Target, a MutT/nudix family protein from Bacillales: MMLKYTIGFIKRGNEILMLNRNSSPDMGKWNGVGGKFEEGETPLECIIRETYEETGIRLKKEDVIYSGAVTWASENGRSGMYAFITEVPHDFEYTAPIEMVEGILCWKKIQWVCDEKNLGVVGHVPHFLPKMLSDEKQYEHRFFFSNGTVKKYEQIPLSDELTF

Starting design, a 90-residue minibinder: SADDLLSDAELQEMRQIAQALMKIAEERGATEQQKAVYKDIMDALEEHRKKRDEYIAQGGKDKAFKKELDRMESSIDNMLPSLMALVLLG

Co-folded model of the target and the binder:
């Protein structure tokens, strides 16, 4: 019912700050920042904390935009992430590549990140992120699986239970 | 809390999802990337189970160890839709 994870993308001009985590199974692939809720956190509090832990960047609540959800669903339930985009000024000072405790941070061109043929990015990111960057409305980006039958990726209107 | 840990049933469900996706991929001529992501997920699920059991055996109170488990869980949770995208969306 409630999702347990967050994902966040910091946009600077035509670049997204990407994290290549130094642990499996994420190692070797670029992804957004984020992680699992701690006890009592709102989704917004979670992504702000995770961003600071993973990058050292302290985001202001008013700058962090809830941009939709990324979910996968099966007959036994639904899991997923609340997704956030934060735009920083074009001259925002964050020198990368930089090694942090969780992995390597690097500014990557949005065009490179969102290329569906890009094998260096976690595979669902090129499918949902372009939509979140361009769309005014917030959607559930659902990756659906049912009982040995493949369904598909869909944009679904964001339900009240995923709205906060 | 203790209810915050992935159960054996939840881990098995994740394995079954990954296995079902790979069955579809194999029917279509699985790519090396699909095979690699699948292996990484299956290995991570087993490693998570072992670490979870170790955490419980140590009393289930080590905050740094719990953080490590949460990171592993989040990573696994991210990789399932990644495998789905690689298999289903091309």
């Amino acid at each position: 019912m409630m999702l347990k994870y967050t994902i966040g993308f910091i946009k600077r001009g035509n670049e997204i700050l990407m994290l290549n985590r130094n642990s499996s199974p994420d190692m070797g692939k670029w992804n957004g920042v984020g992680g699992k809720f701690e006890e009592g956190e709102t989704p917004l509090e979670c992504i702000i904390r995770e961003t600071y832990e993973e990058t050292g960047i302290r985001l202001k609540k008013e700058d962090v935009i809830y941009s939709g959800a990324v979910t996968w669903a099966s007959e036994n339930g639904r899991s997923g992430m609340y997704a956030f985009i934060t735009e920083v000024p074009h001259d925002f000072e964050y020198t990368a590549p930089i090694e942090m405790v969780e992995g390597i941070l690097c500014w990557k061109k949005i065009q490179w990140v969102c290329d569906e043929k890009n094998l260096g990015v976690v595979g669902h990111v090129p499918h949902f992120l372009p939509k979140m960057l361009s769309d005014e409305k917030q959607y559930e980006h659902r990756f659906f699986f049912s009982n040995g039958t493949v369904k598909k990726y869909e944009q679904i209107p964001l339900s009240d239970e995923l709205t906060f | 809390s203790a209810d915050d840990l992935l159960s054996d049933a939840e881990l098995q469900e994740m394995r079954q999802i990954a296995q079902a996706l790979m069955k579809i991929a194999e029917e279509r001529g699985a790519t090396e990337q699909q095979k690699a992501v699948y292996k990484d997920i299956m290995d991570a699920l087993e490693e998570h189970r072992k670490k979870r059991d170790e955490y419980i055996a140590q009393g289930g109170k080590d905050k740094a160890f719990k953080k490590e488990l949460d990171r592993m869980e989040s990573s696994i949770d991210n990789m399932l839709p990644s495998l789905m995208a690689l298999v289903l969306l091309g």

The site spans target strands bearing Tyr5, Lys36, Trp72, Phe143, Phe145 and Val150, together with loops around Pro25 and His124. The binder's third helix makes most of the contacts, assisted by the first. All structures and outcomes here are computed, and none has been tested experimentally.

## Round 1: E73W

Binder Glu73 forms salt bridges with target Lys4 and Lys36 and hydrogen-bonds to Tyr5. Benchmarked against the starting design, E73W ranks far lower for predicted binding. No reliable pose emerges, plausibly because a bulky, neutral ring cannot replace a carboxylate between lysines.

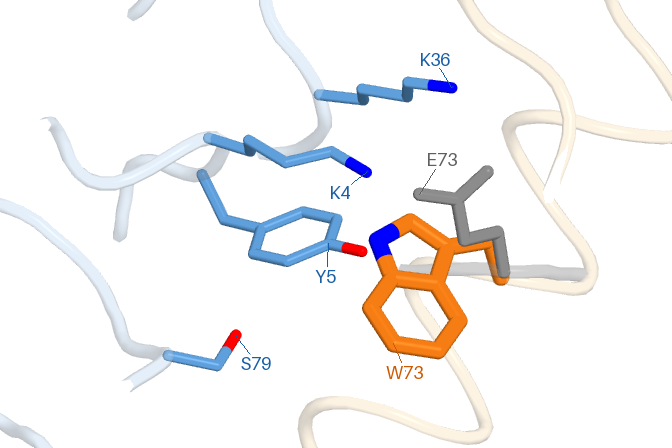
E73W laid onto the earlier pose near target Lys4, Tyr5 and Lys36, with the old side chain gray, the new one orange and target residues blue. Dashes in these pictures mark polar contacts in a single prediction; a bond that most other predictions lack is treated as absent in the text.

## Round 2: S75H

Binder Ser75 rests against target Pro25 and hydrogen-bonds to Asp26. Predicted affinity for S75H drops steeply. The binder cannot be placed with confidence, and histidine may be too large to sit against this loop.

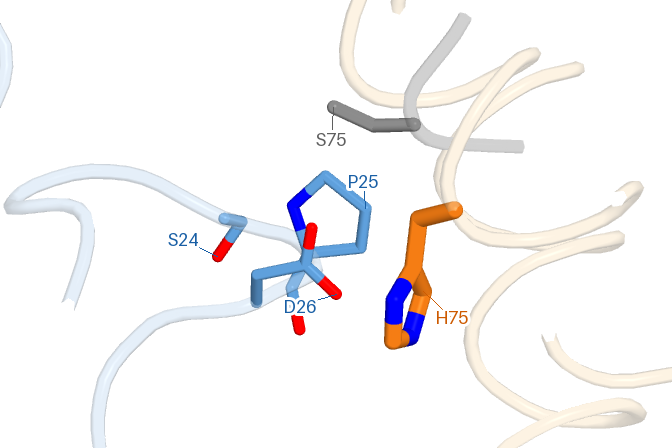
S75H beside target Ser24, Pro25 and Asp26.

## Round 3: L21K

Leu21, in the binder's first helix, contacts target Phe145. Should L21K be adopted, the target is expected to be held far more weakly. The pose becomes uncertain, probably because a charge intrudes on a nonpolar contact.

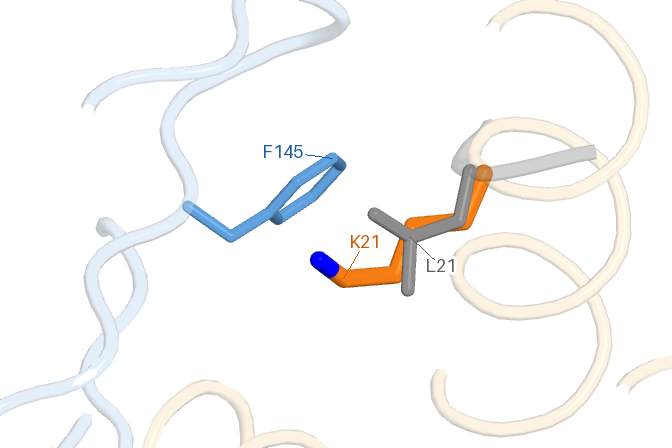
L21K laid onto the earlier pose beside target Phe145.

## Round 4: K67E

Binder Lys67 pairs with target Glu38 and Glu53, although Arg49 is also close. Predicted binding after K67E is greatly reduced. No dependable pose is found, and repulsion from those glutamates is the likely cause.

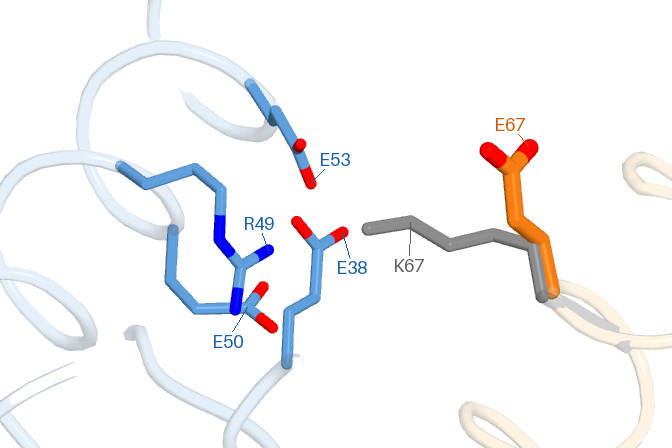
K67E laid onto the earlier pose among target Glu38, Arg49, Glu50 and Glu53.

## Round 5: E73Y

Tyrosine now replaces binder Glu73, the partner of target Lys4, Tyr5 and Lys36. E73Y is expected to weaken binding severely. Again the placement is unresolved. Tyrosine can hydrogen-bond, but shares tryptophan's bulk and lack of charge, which may explain the similar result.

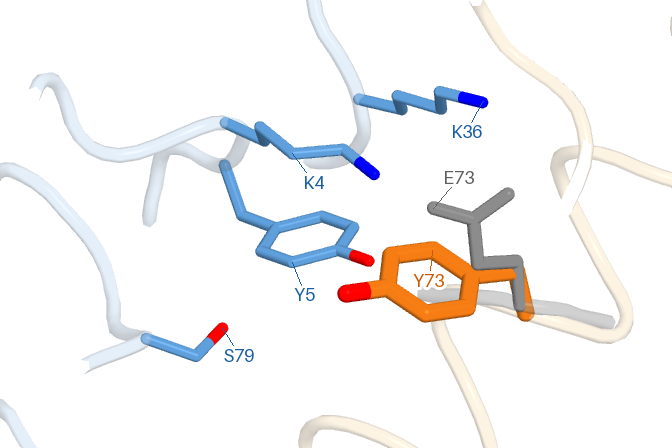
E73Y laid onto the earlier pose near target Lys4, Tyr5 and Lys36.

## Round 6: M84F

Binder Met84 lies against target Trp72, Phe143 and Phe145. With M84F, the binder is predicted to grip more tightly, and this variant becomes the current lead. Phe84 touches Trp72, Phe143 and Val150, while binder Leu89 gains target Phe128. A rigid ring probably fills this aromatic patch better than flexible methionine.

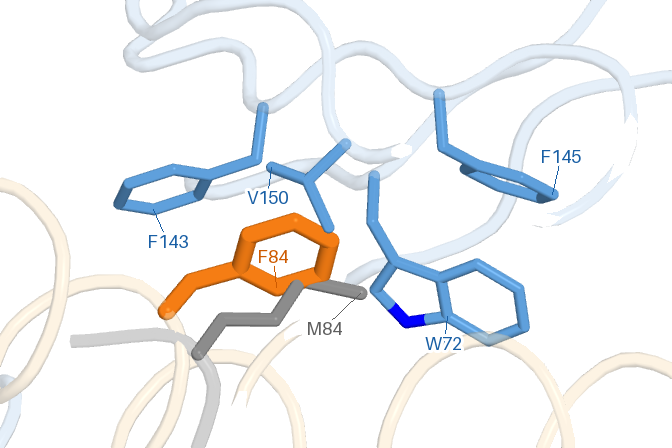
M84F among target Trp72, Phe143, Phe145 and Val150.

## Round 7: P81Y

In the current lead, binder Pro81 contacts target Val70, Trp72, Met81 and His124. Against that lead, P81Y ranks far lower for predicted binding. The variant has no trustworthy pose, suggesting that tyrosine overfills this pocket.

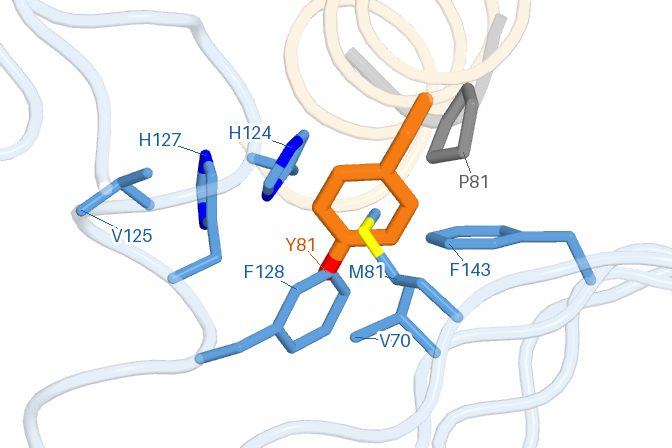
P81Y laid onto the earlier pose near target Val70, Met81, His124 and Phe143.

## Round 8: D40E

Asp40, in the binder's second helix, only grazes target Pro25. Predicted affinity for D40E stays about the same, so the lead stands. Glu40 reaches target Lys29 and the backbone of Asp26. These gains may be offset by its proximity to Asp26's negative charge and the loss of binder Ser75's hydrogen bond to that residue.

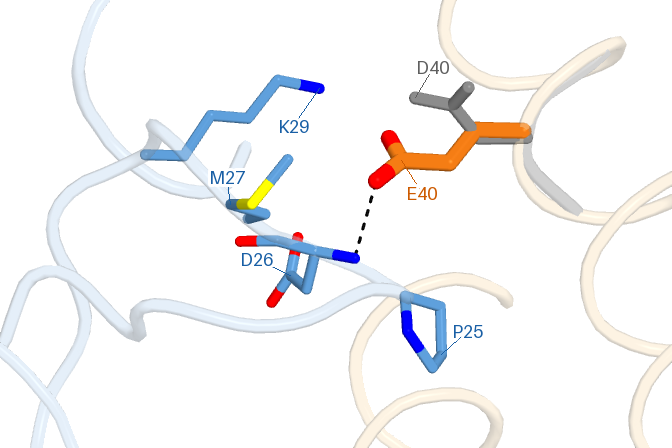
D40E beside target Pro25, Asp26 and Lys29.

## Round 9: D77M

Binder Asp77 sits against target Tyr5. Should D77M be adopted, the target is expected to be held more tightly, so it joins M84F in the lead. Met77 touches both Tyr5 and Trp72, although binder Leu80 and Phe84 lose contact with the latter. Methionine likely suits these rings better than a carboxylate, which is costly to strip of water.

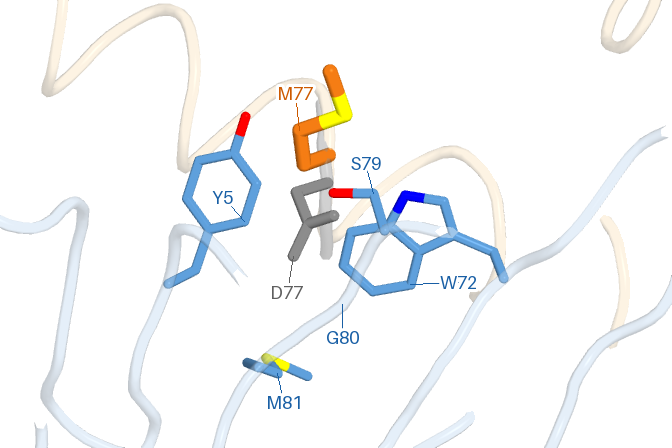
D77M near target Tyr5, Trp72 and Met81.

## Round 10: E13L

Binder Glu13 hydrogen-bonds to target Ser74 and Asn76. Predicted binding after E13L is reduced. Leucine makes no lasting target contact, and its inability to supply those hydrogen bonds probably explains the decline.

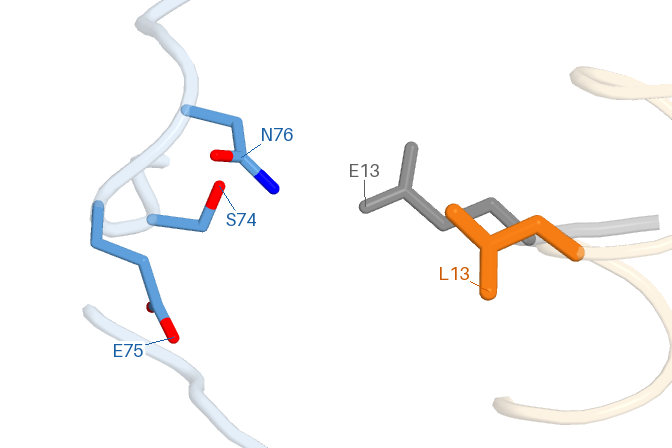
E13L beside target Ser74, Glu75 and Asn76.

## Round 11: L86E

Binder Leu86 brushes target Leu119. L86E is expected to weaken binding. Glu86 finds no stable partner, and binder Gln33 also loses Leu119. A charge may be unwelcome at this nonpolar edge, though the original contact is too light to explain much.

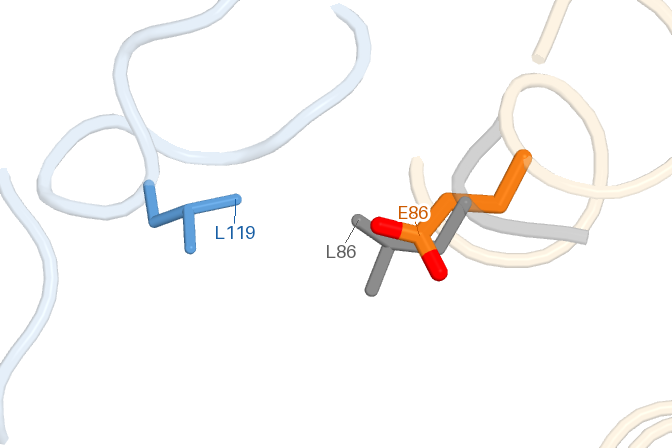
L86E near target Leu119.

## Round 12: V37K

Binder Val37 makes only glancing contact with target Lys29. With V37K, the binder is predicted to grip more loosely than the current lead. Lys37 lies against Lys29, while binder Ser75 loses target Pro25 and Gln33 loses Leu119. Bringing like charges together may unsettle this side of the interface.

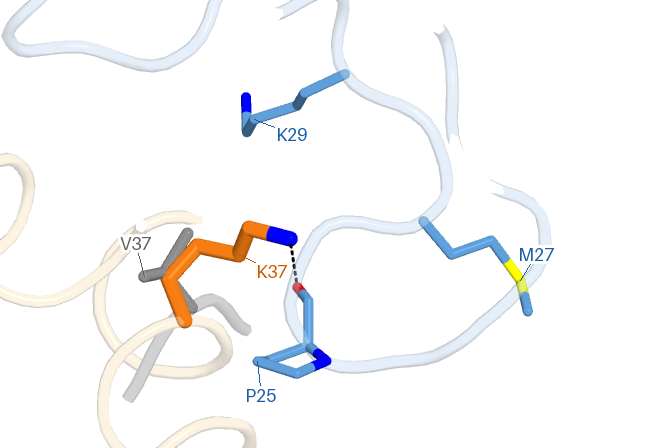
V37K near target Pro25, Met27 and Lys29.

## Round 13: R71E

Binder Arg71 forms a salt bridge with target Glu102. Benchmarked against the current lead, R71E ranks about equally for predicted binding and is not kept. Glu71 now faces a like charge, and binder Lys67 loses its bridge to target Glu38. The contacts do not explain why this is tolerated.

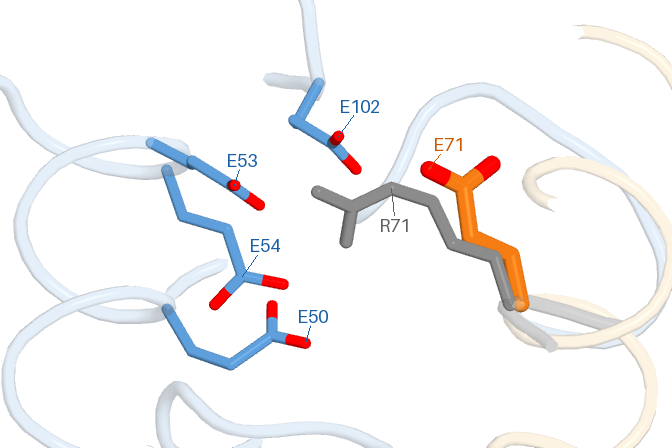
R71E among target Glu50, Glu53, Glu54 and Glu102.

## Round 14: L88K

Binder Leu88 leans on target Val150. Predicted affinity for L88K falls sharply. Lys88 has no persistent contact, and binder Ser82 loses its hydrogen bond to the backbone of target Gly123. Leucine probably helps anchor this end of the helix through nonpolar contact.

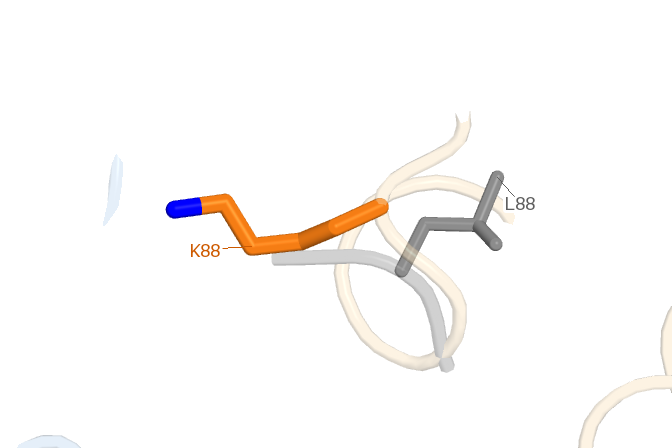
L88K with the old binder laid onto the new pose, where no target residue is near enough to draw.

## Round 15: P81I

Binder Pro81 now touches target Trp72, His124 and Phe143. Should P81I be adopted, the target is expected to be held more tightly, and the lead takes it up alongside M84F and D77M. Ile81 contacts target Val70, Met81 and His124, while binder Glu13, Met14 and Ile17 gain Trp72. Isoleucine seems to fill the pocket without tyrosine's bulk. Removing proline may also steady the helix, though that alone does not suffice, as P81Y shows.

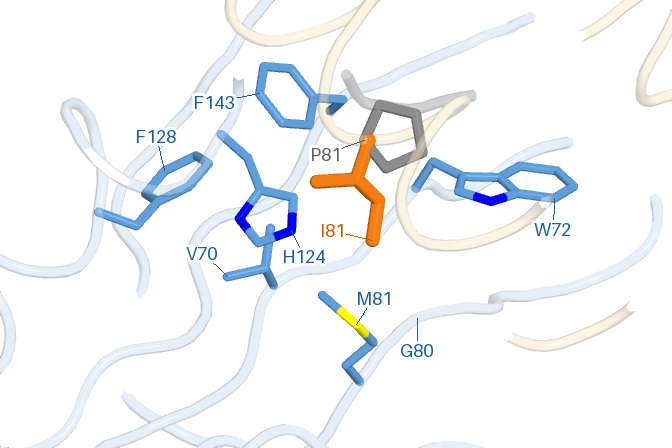
P81I among target Val70, Trp72, Met81 and His124.

## Round 16: S74W

Binder Ser74 sits against target Gly35. Predicted binding after S74W is essentially unchanged, and serine stays. Trp74 reaches target Tyr5, Ile7, Arg21, Gly34 and Gly35 and hydrogen-bonds to the Thr6 backbone. There appears to be room for a ring, but why these contacts bring no gain is unclear.

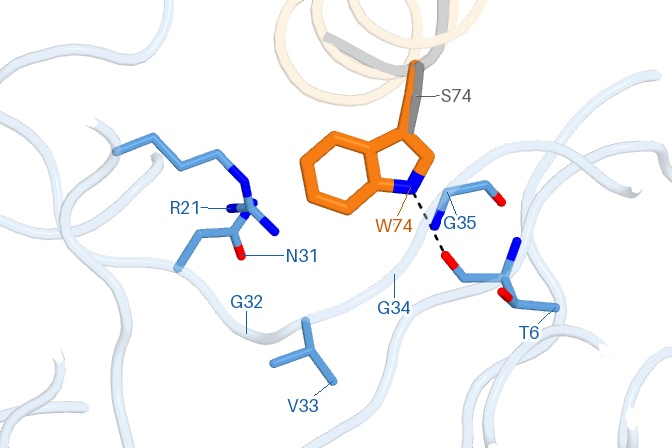
S74W near target Thr6, Arg21, Gly34 and Gly35.

## Round 17: E73D

Binder Glu73 still engages target Lys4, Tyr5 and Lys36. E73D is expected to leave binding much as it is, so the lead is retained. Asp73 loses Lys4 but keeps the Tyr5 hydrogen bond and Lys36 salt bridge. Set beside the aromatic replacements, this suggests that a compact acid matters more than its exact reach.

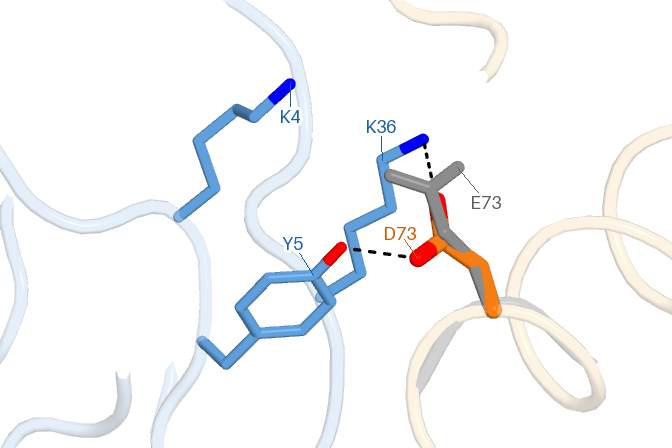
E73D beside target Lys4, Tyr5 and Lys36.

## What the target wants

The best design carries D77M, P81I and M84F. It has a confidently modelled interface and is predicted to bind far better than the start.

Final design: SADDLLSDAELQEMRQIAQALMKIAEERGATEQQKAVYKDIMDALEEHRKKRDEYIAQGGKDKAFKKELDRMESSIMNMLISLFALVLLG

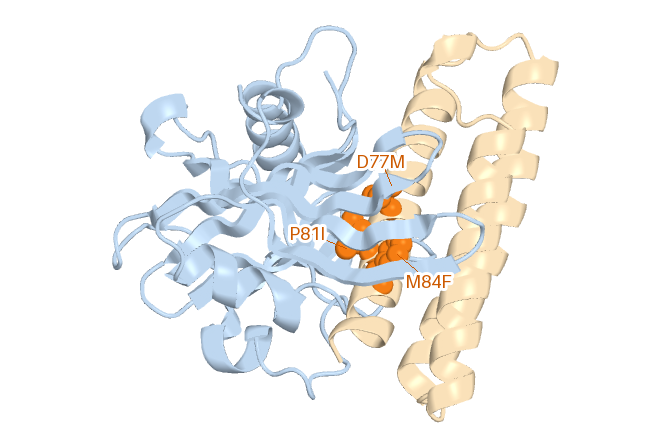
The final complex, with the target pale blue, the binder pale orange and the changed side chains as orange spheres.

The predictions favor a nonpolar face on the binder's third helix: methionine at 77 against target Tyr5 and Trp72, isoleucine at 81 against Val70, Met81 and His124, and phenylalanine at 84 against Trp72 and Phe143. Binder Leu21 and Leu88 extend that face toward target Val150.

Around it, they favor matched polar partners. Binder position 73 needs an acid for target Lys36 and Tyr5, position 67 a positive charge for Glu38 and Glu53, and position 13 a hydrogen-bonding group for Ser74 and Asn76. A small serine suits position 75 beside target Pro25 and Asp26.

They disfavor large rings at binder positions 73, 75 and 81, lysine at 21, 37 and 88, and glutamate at 67 and 86. Positions 40, 71 and 74 tolerate the replacements tried, but additional contacts alone do not ensure better predicted binding.